# Side-chain substitutions in a minibinder against a virion structural protein

A tyrosine on one strand of the target, a virion structural protein, offered a binder both an aromatic ring to lie against and a partner for hydrogen bonds. Around it, a histidine, alanines, isoleucines and a leucine made up a largely apolar site. The starting design, a helical minibinder of 87 residues, met this site with its first two helices.

Target sequence: MKMGYGYEYPAAIIITDTSAHTGRFGKVHCLTDAEATFVAENITENGSATINGITMKASSEVCGVITSITLASGQVIAYFL

Starting binder sequence: SKYSHVDQRPWAQHFTHALQSEKYIRVIVEALANAFPSGEERRIVREHGERLVREFREKGYPNASLREKRRIAREFMREVFEALEAQ

This is the structural model for those sequences.
């Protein structure tokens, strides 16, 4: 069975630094507690595509169309669309 | 199974992508260990994780195909959960 683009064959990046990582990500899984800034196509914060300083618990996930991830703390794995 | 509430498939997927470096393996091992509440469970996960790191180093997995990395990751998860069930 072939699921959608991001189910069985996503490439992924494991992010452990604080550099900006650009791409087109469908799912971000928190490997630790994390604080991150996202740029997303389909999620806004106060009218901005940039979502600043989101605090996330370990094992939580953010789903959407995310084009940039920058961590202030923590570690995540991000799956490409 | 006392761990039937834990879906191993997302973890196997995470580990598949960790089989690029010892650093990434350790990152995912710690994330998995911390998903369990007890020190004994965490110890079991970490012990298996260190065996995976040694195997990765000795066998040179960086050149393994994605399909081979998936197989290794699934087997690792199976071994971990077998050990957790046996405690």

All structures and outcomes described here were computed predictions, and none was checked by experiment. Each mutant was made from the running best, initially the starting design, and compared with it. Substitutions always refer to the binder.

## 1. V27Q

V27, on helix 2 of the binder, rested against target Q75 and was changed to glutamine. Predicted affinity fell sharply, and the mutant was dropped. It could not be placed reliably on the target, leaving no new contacts to examine. A flexible, polar amide was probably a poor replacement for a compact apolar group at this position.

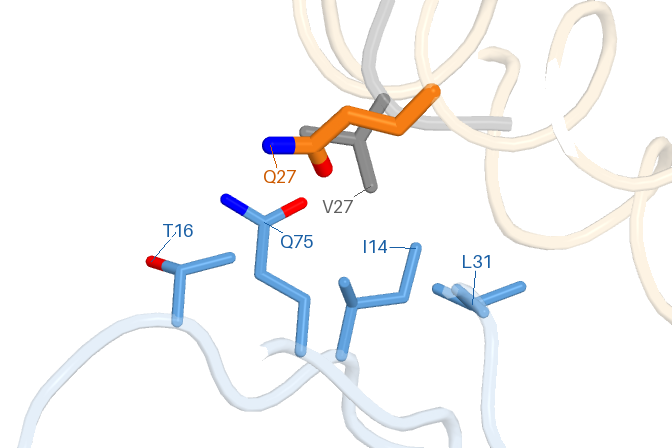
V27Q is shown with the old side chain in gray, the new one in orange, and target I14, T16, L31 and Q75 in blue. Here and below, any dashes link polar atoms that lie close in one sampled model; only those that persist from model to model count as bonds in the text.

## 2. V27Y

The same valine, in contact with target Q75, was replaced by tyrosine. The modelled interaction got weaker, so valine stayed. Y27 still touched Q75 and also reached target T16, so no missing contact accounted for the decline. The large ring may have fitted less comfortably than a short, branched side chain.

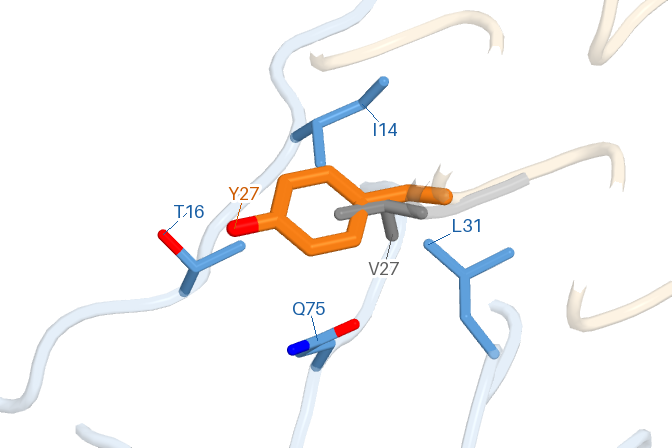
V27Y is shown beside target I14, T16, L31 and Q75.

## 3. H17L

On helix 1, binder H17 lay over target A11, A12 and Y79, the strand tyrosine, before it was exchanged for leucine. A large fall in predicted affinity followed, and the substitution was discarded. No dependable bound arrangement emerged. Although leucine is more hydrophobic, it lacks the flat ring that probably let histidine lie against the alanines and the tyrosine.

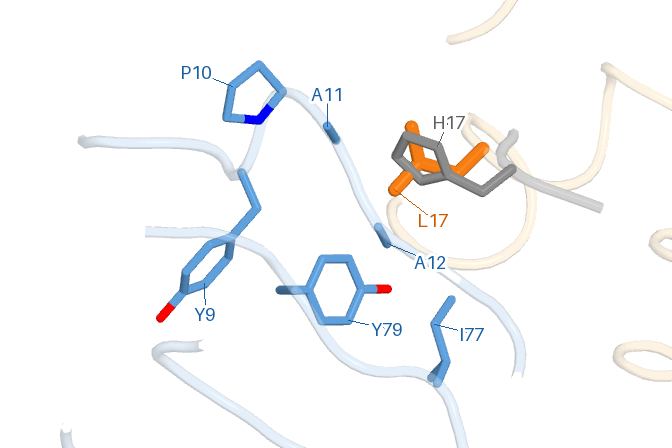
H17L appears with target Y9, P10, A11, A12, I77 and Y79.

## 4. V27I

Isoleucine took the place of binder V27, lengthening the side chain that met target Q75. Predicted affinity was essentially unchanged, and the starting design remained the running best. I27 touched target L31 as well as Q75. Its apolar, beta-branched shape resembles that of valine, which likely explained the tolerance, but the longer reach brought no evident benefit.

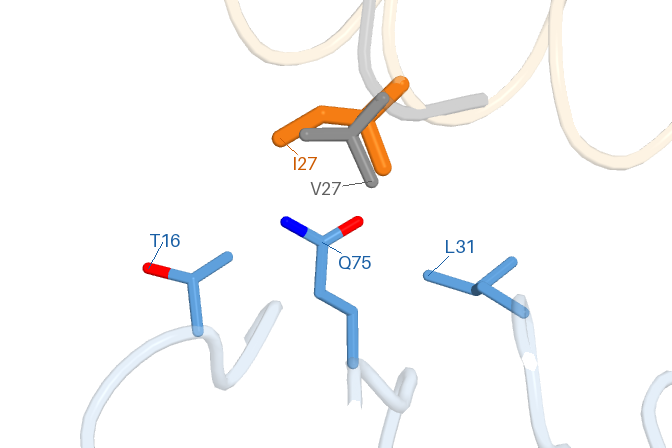
Target T16, L31 and Q75 are drawn around V27I.

## 5. A18M

Binder A18, on helix 1, only grazed target I14 and was changed to methionine. The modelled interaction became much weaker, and alanine was retained. The mutant had no well-defined position on the target. One possibility was that the light contact marked a space just large enough for a methyl group.

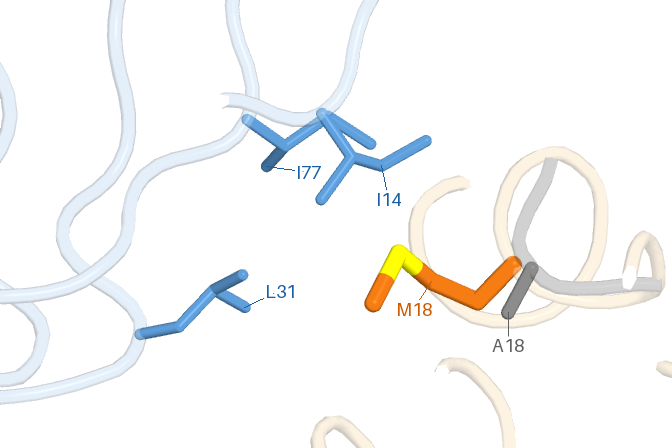
A18M is shown near target I14, L31 and I77.

## 6. P10T

Threonine replaced binder P10, a helix 1 residue that made no consistent contact with the target. Predicted affinity rose, and this mutant became the running best. T10 merely brushed target H29, E61 and Y79, while binder I28 on helix 2 gained packing against target I14. The benefit may have been indirect: proline restricts the backbone and lacks an amide hydrogen, so its removal could have let the helices settle more favorably on the site.

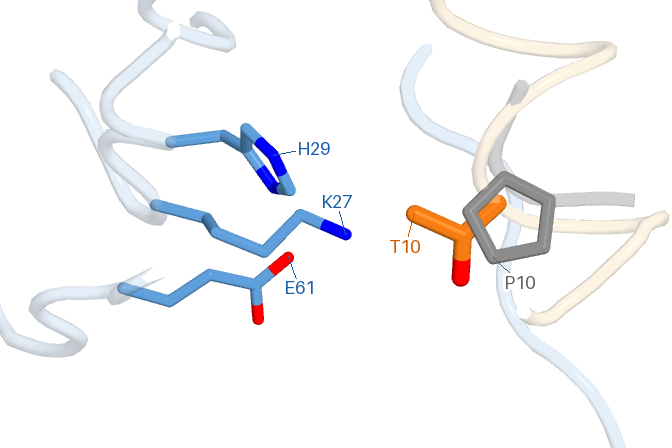
P10T appears alongside target K27, H29 and E61.

## 7. W11S

Binder W11, on helix 1, leaned on target L31 and was shortened to serine. This weakened the modelled interaction and was not carried forward. S11 had no persistent contact with the target, and binder I28 lost its packing against target I14. The indole probably both covered the leucine and helped position helix 2, tasks beyond a small polar side chain.

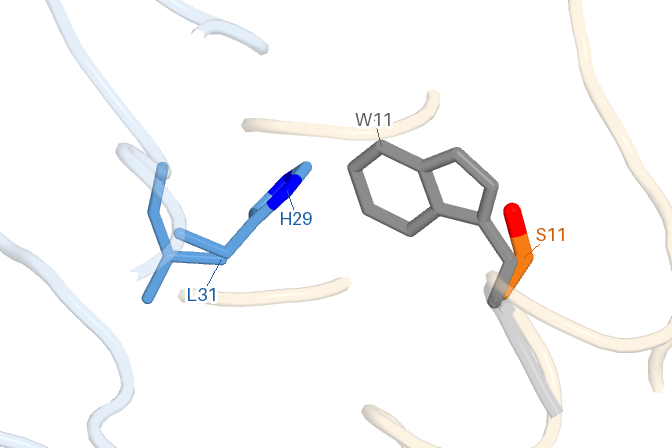
Target H29 and L31 are drawn with W11S.

## 8. A18P

Proline was introduced at binder A18, which had lightly touched target I14. Predicted affinity dropped steeply, leaving the running best as it was. No trustworthy model of the complex resulted. Proline cannot donate a backbone hydrogen bond, and its ring may have distorted helix 1 or crowded a space suited to alanine.

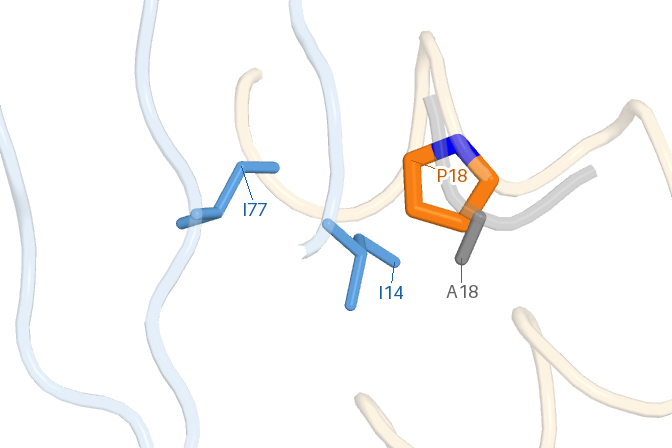
A18P is shown next to target I14 and I77.

## 9. H14F

Binder H14, on helix 1, sat against target H29, I77 and Y79, hydrogen-bonded to H29 and Y79, and also made a backbone hydrogen bond with Y79. When it was changed to phenylalanine, the modelled interaction got far weaker, and histidine was kept. The mutant's binding mode was uncertain. Phenylalanine preserves a flat ring but has no ring nitrogens, suggesting that aromatic packing alone was insufficient here.

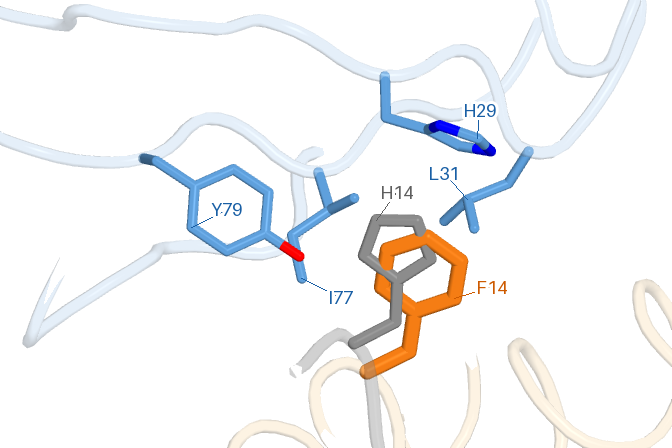
H14F appears among target H29, L31, I77 and Y79.

## 10. H17F

Phenylalanine was substituted for binder H17, whose ring covered target A11, A12 and Y79. The modelled interaction got stronger, and H17F joined P10T in the running best. F17 kept those contacts and extended to target P10, while binder R70 gained a hydrogen bond to the backbone of target Y9. Together with the leucine result, this suggested that the patch favored a flat aromatic ring, preferably an apolar one.

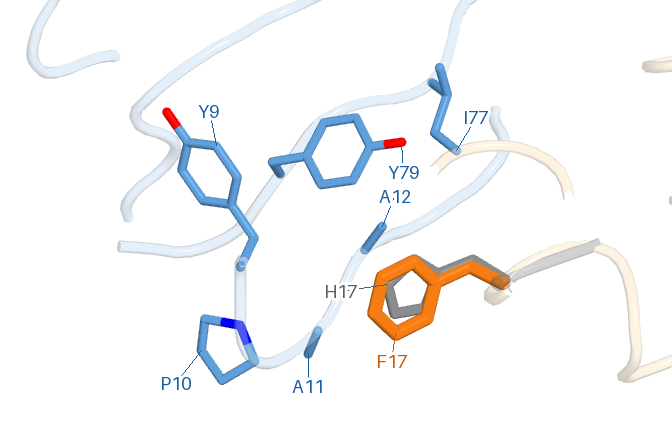
Target Y9, P10, A11, A12, I77 and Y79 are drawn around H17F.

## 11. H14S

Binder H14, hydrogen-bonded to target H29 and Y79 and nestled against both and I77, was changed to serine. Predicted affinity fell a long way, and the mutant was set aside. Its placement on the target could not be established. Serine can form hydrogen bonds, but was probably too small to fill the space left by the imidazole.

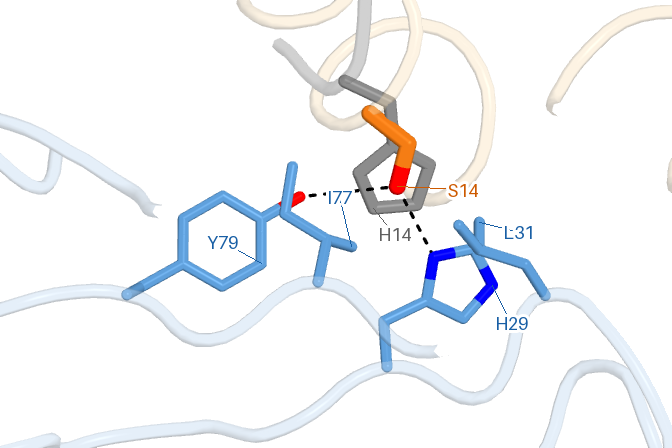
H14S is shown with target H29, L31, I77 and Y79.

## 12. Y24D

On helix 2, binder Y24 lay against target I14 and was replaced by aspartate. Predicted affinity rose, and Y24D was carried forward with P10T and H17F. D24 still touched I14, and binder V27 now met target T16. Binder K23 also recovered a hydrogen bond to T16 that had been present in the starting design. The shorter side chain may have eased helix 2 toward that threonine, or its carboxylate may have helped orient the neighboring lysine.

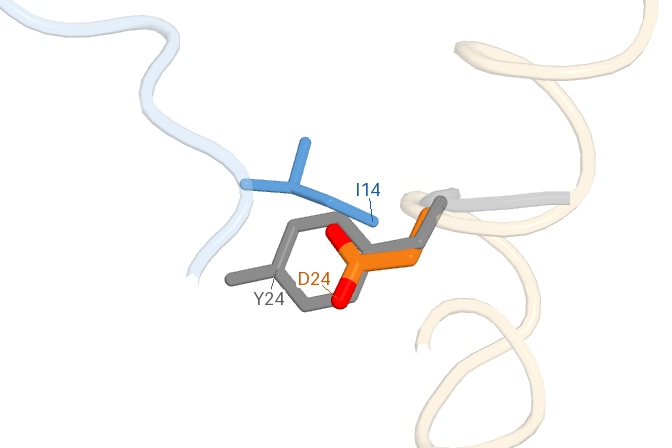
Y24D appears beside target I14.

## 13. H14S

Serine again replaced binder H14, now in the design carrying D24, where the histidine had the same contacts with target H29, I77 and Y79. The modelled interaction weakened greatly, and the running best stood.

This time the contacts could be read. S14 kept the hydrogen bonds and touched target I77, but no longer packed against target H29 or Y79. Binder T10 and W11 came against H29, and T10 also met target E61. Meanwhile, the hydrogen bond from binder K23 to target T16 and a salt bridge from binder R74 to target E8 disappeared. Hydrogen bonding without the ring's packing was apparently not enough.

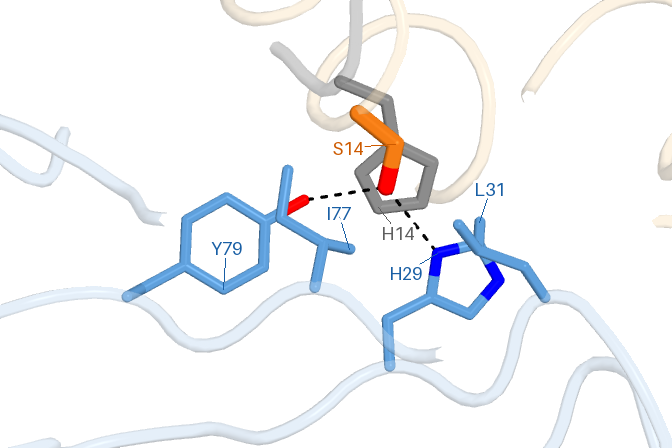
Target H29, L31, I77 and Y79 are drawn with H14S.

## 14. H14W

Tryptophan was placed at binder position 14, where histidine touched target I77 and both packed against and hydrogen-bonded to target H29 and Y79. Predicted affinity fell heavily, so H14 remained. No convincing bound orientation was found. Indole offers a ring and a hydrogen-bond donor, but it was probably too bulky, and it lacks the acceptor nitrogen of histidine.

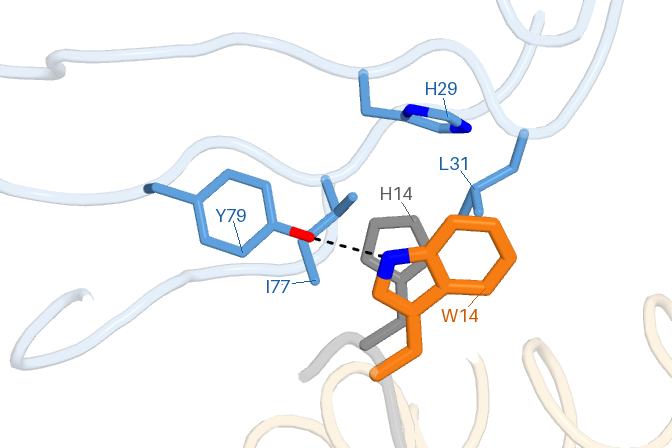
H14W is shown among target H29, L31, I77 and Y79.

## 15. D24L

Binder D24, in contact with target I14, was exchanged for leucine. The result was a weaker modelled interaction, and aspartate was retained. L24 also packed against I14, but binder K23 lost its hydrogen bond to target T16. Since both leucine and tyrosine fared worse than aspartate, the position seemed to favor a short or charged side chain despite its apolar neighbor.

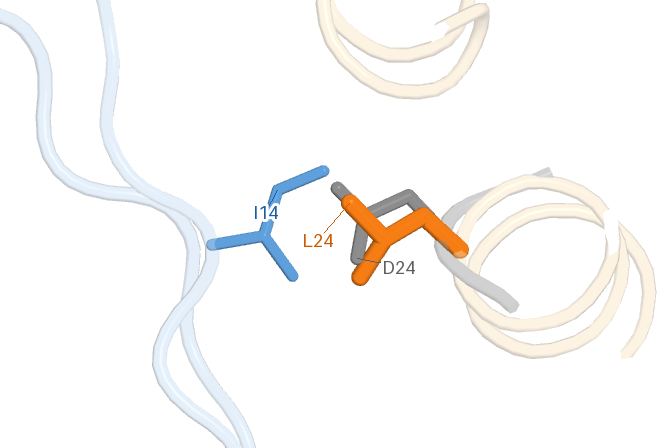
D24L is drawn next to target I14.

## 16. Q20M

Q20, in the binder loop between helices 1 and 2, had no lasting contact with the target and was changed to methionine. Predicted affinity held about level, and the substitution was not adopted. M20 did not engage the target consistently either, which probably explained why the loss of polarity mattered so little.

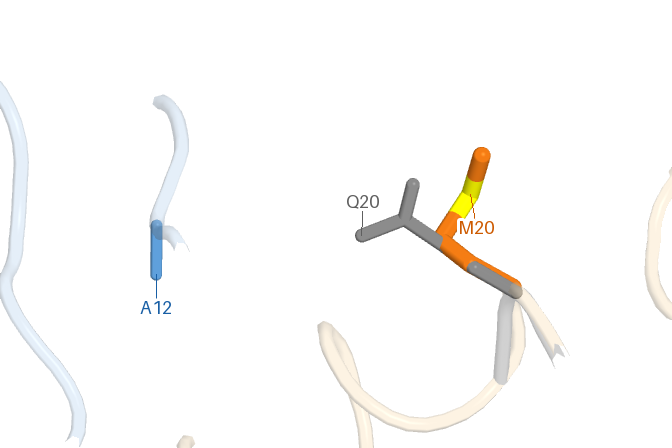
Q20M appears with target A12.

## 17. A18M

Methionine was substituted again for binder A18, still in glancing contact with target I14, this time alongside P10T, H17F and Y24D. The modelled interaction was far weaker, and the mutant was discarded.

M18 packed against target A12 and I14. Binder Q13 gained a hydrogen bond to target K27, and binder F17 and V27 reached target Y9 and I14, respectively. However, binder R9, K23 and D24 lost their respective contacts with target Y5, T16 and I14. The longer side chain seemed to find room only by shifting the rest of the interface.

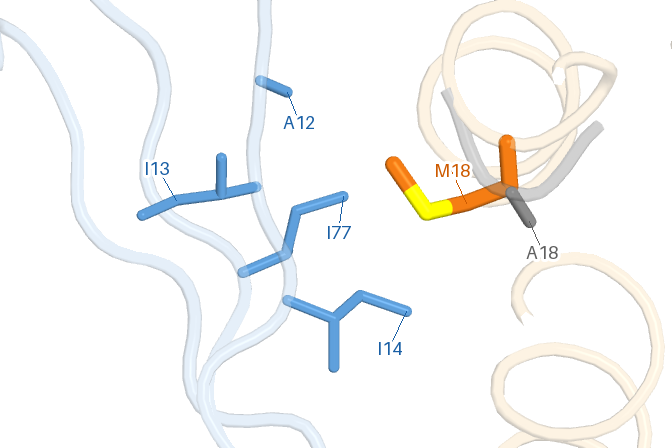
A18M is shown with target A12, I13, I14 and I77.

## 18. V27I

Binder V27, which now rested on target T16, was changed to isoleucine. The modelled interaction stayed much the same, and valine was kept. I27 touched target I14 instead, while binder R9 lost its packing against target Y5 and binder K23 its hydrogen bond to target T16. Either the new packing offset these losses or those contacts contributed little.

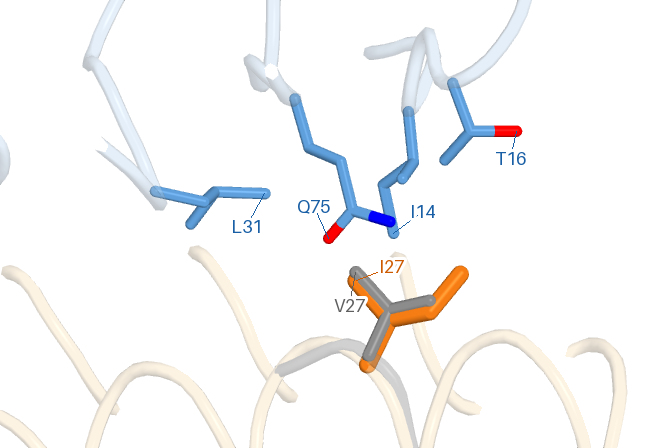
Target I14, T16, L31 and Q75 are drawn around V27I.

## The resulting design and the preferences of the site

The best design overall was P10T+H17F+Y24D. Its predicted affinity was far higher than that of the starting design, and its interface was modelled with confidence.

Final binder sequence: SKYSHVDQRTWAQHFTFALQSEKDIRVIVEALANAFPSGEERRIVREHGERLVREFREKGYPNASLREKRRIAREFMREVFEALEAQ

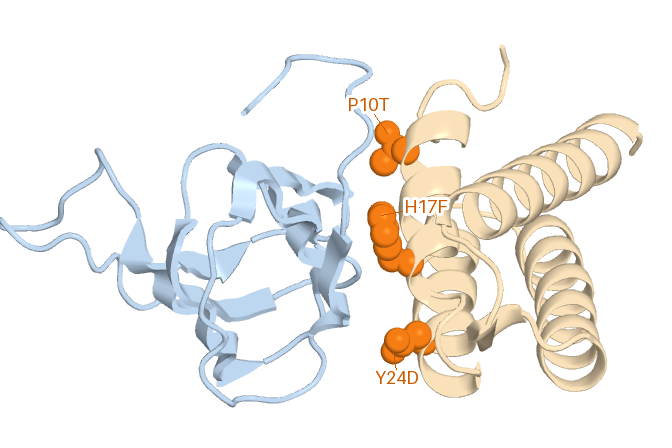
The whole final complex is shown with the target in pale blue, the binder in pale orange, and the side chains of P10T+H17F+Y24D as orange spheres.

The predictions favored an interface built on two helix 1 rings, both in contact with target Y79. Binder position 14 did best with histidine, probably because it combined hydrogen bonding and ring packing at a suitable size. Position 17 preferred phenylalanine, spread over target P10, A11 and A12. On the same helix, the models favored a large side chain at 11 to cover target L31, a small alanine at 18, and threonine over proline at 10.

On helix 2, the predictions favored aspartate at 24 and a branched apolar residue, valine or isoleucine, at 27. Binder I28 and A31 also covered target L31, and binder R70 and R74 on helix 4 formed salt bridges with target E8, although no substitution tested their contributions.

The changes to avoid, as judged by predicted affinity, were replacing the binder's H14, removing the ring at 11 or 17, placing methionine or proline at 18, using larger hydrophobic residues at 24, and placing glutamine or tyrosine at 27. Added contacts alone were a poor guide to a stronger modelled interaction.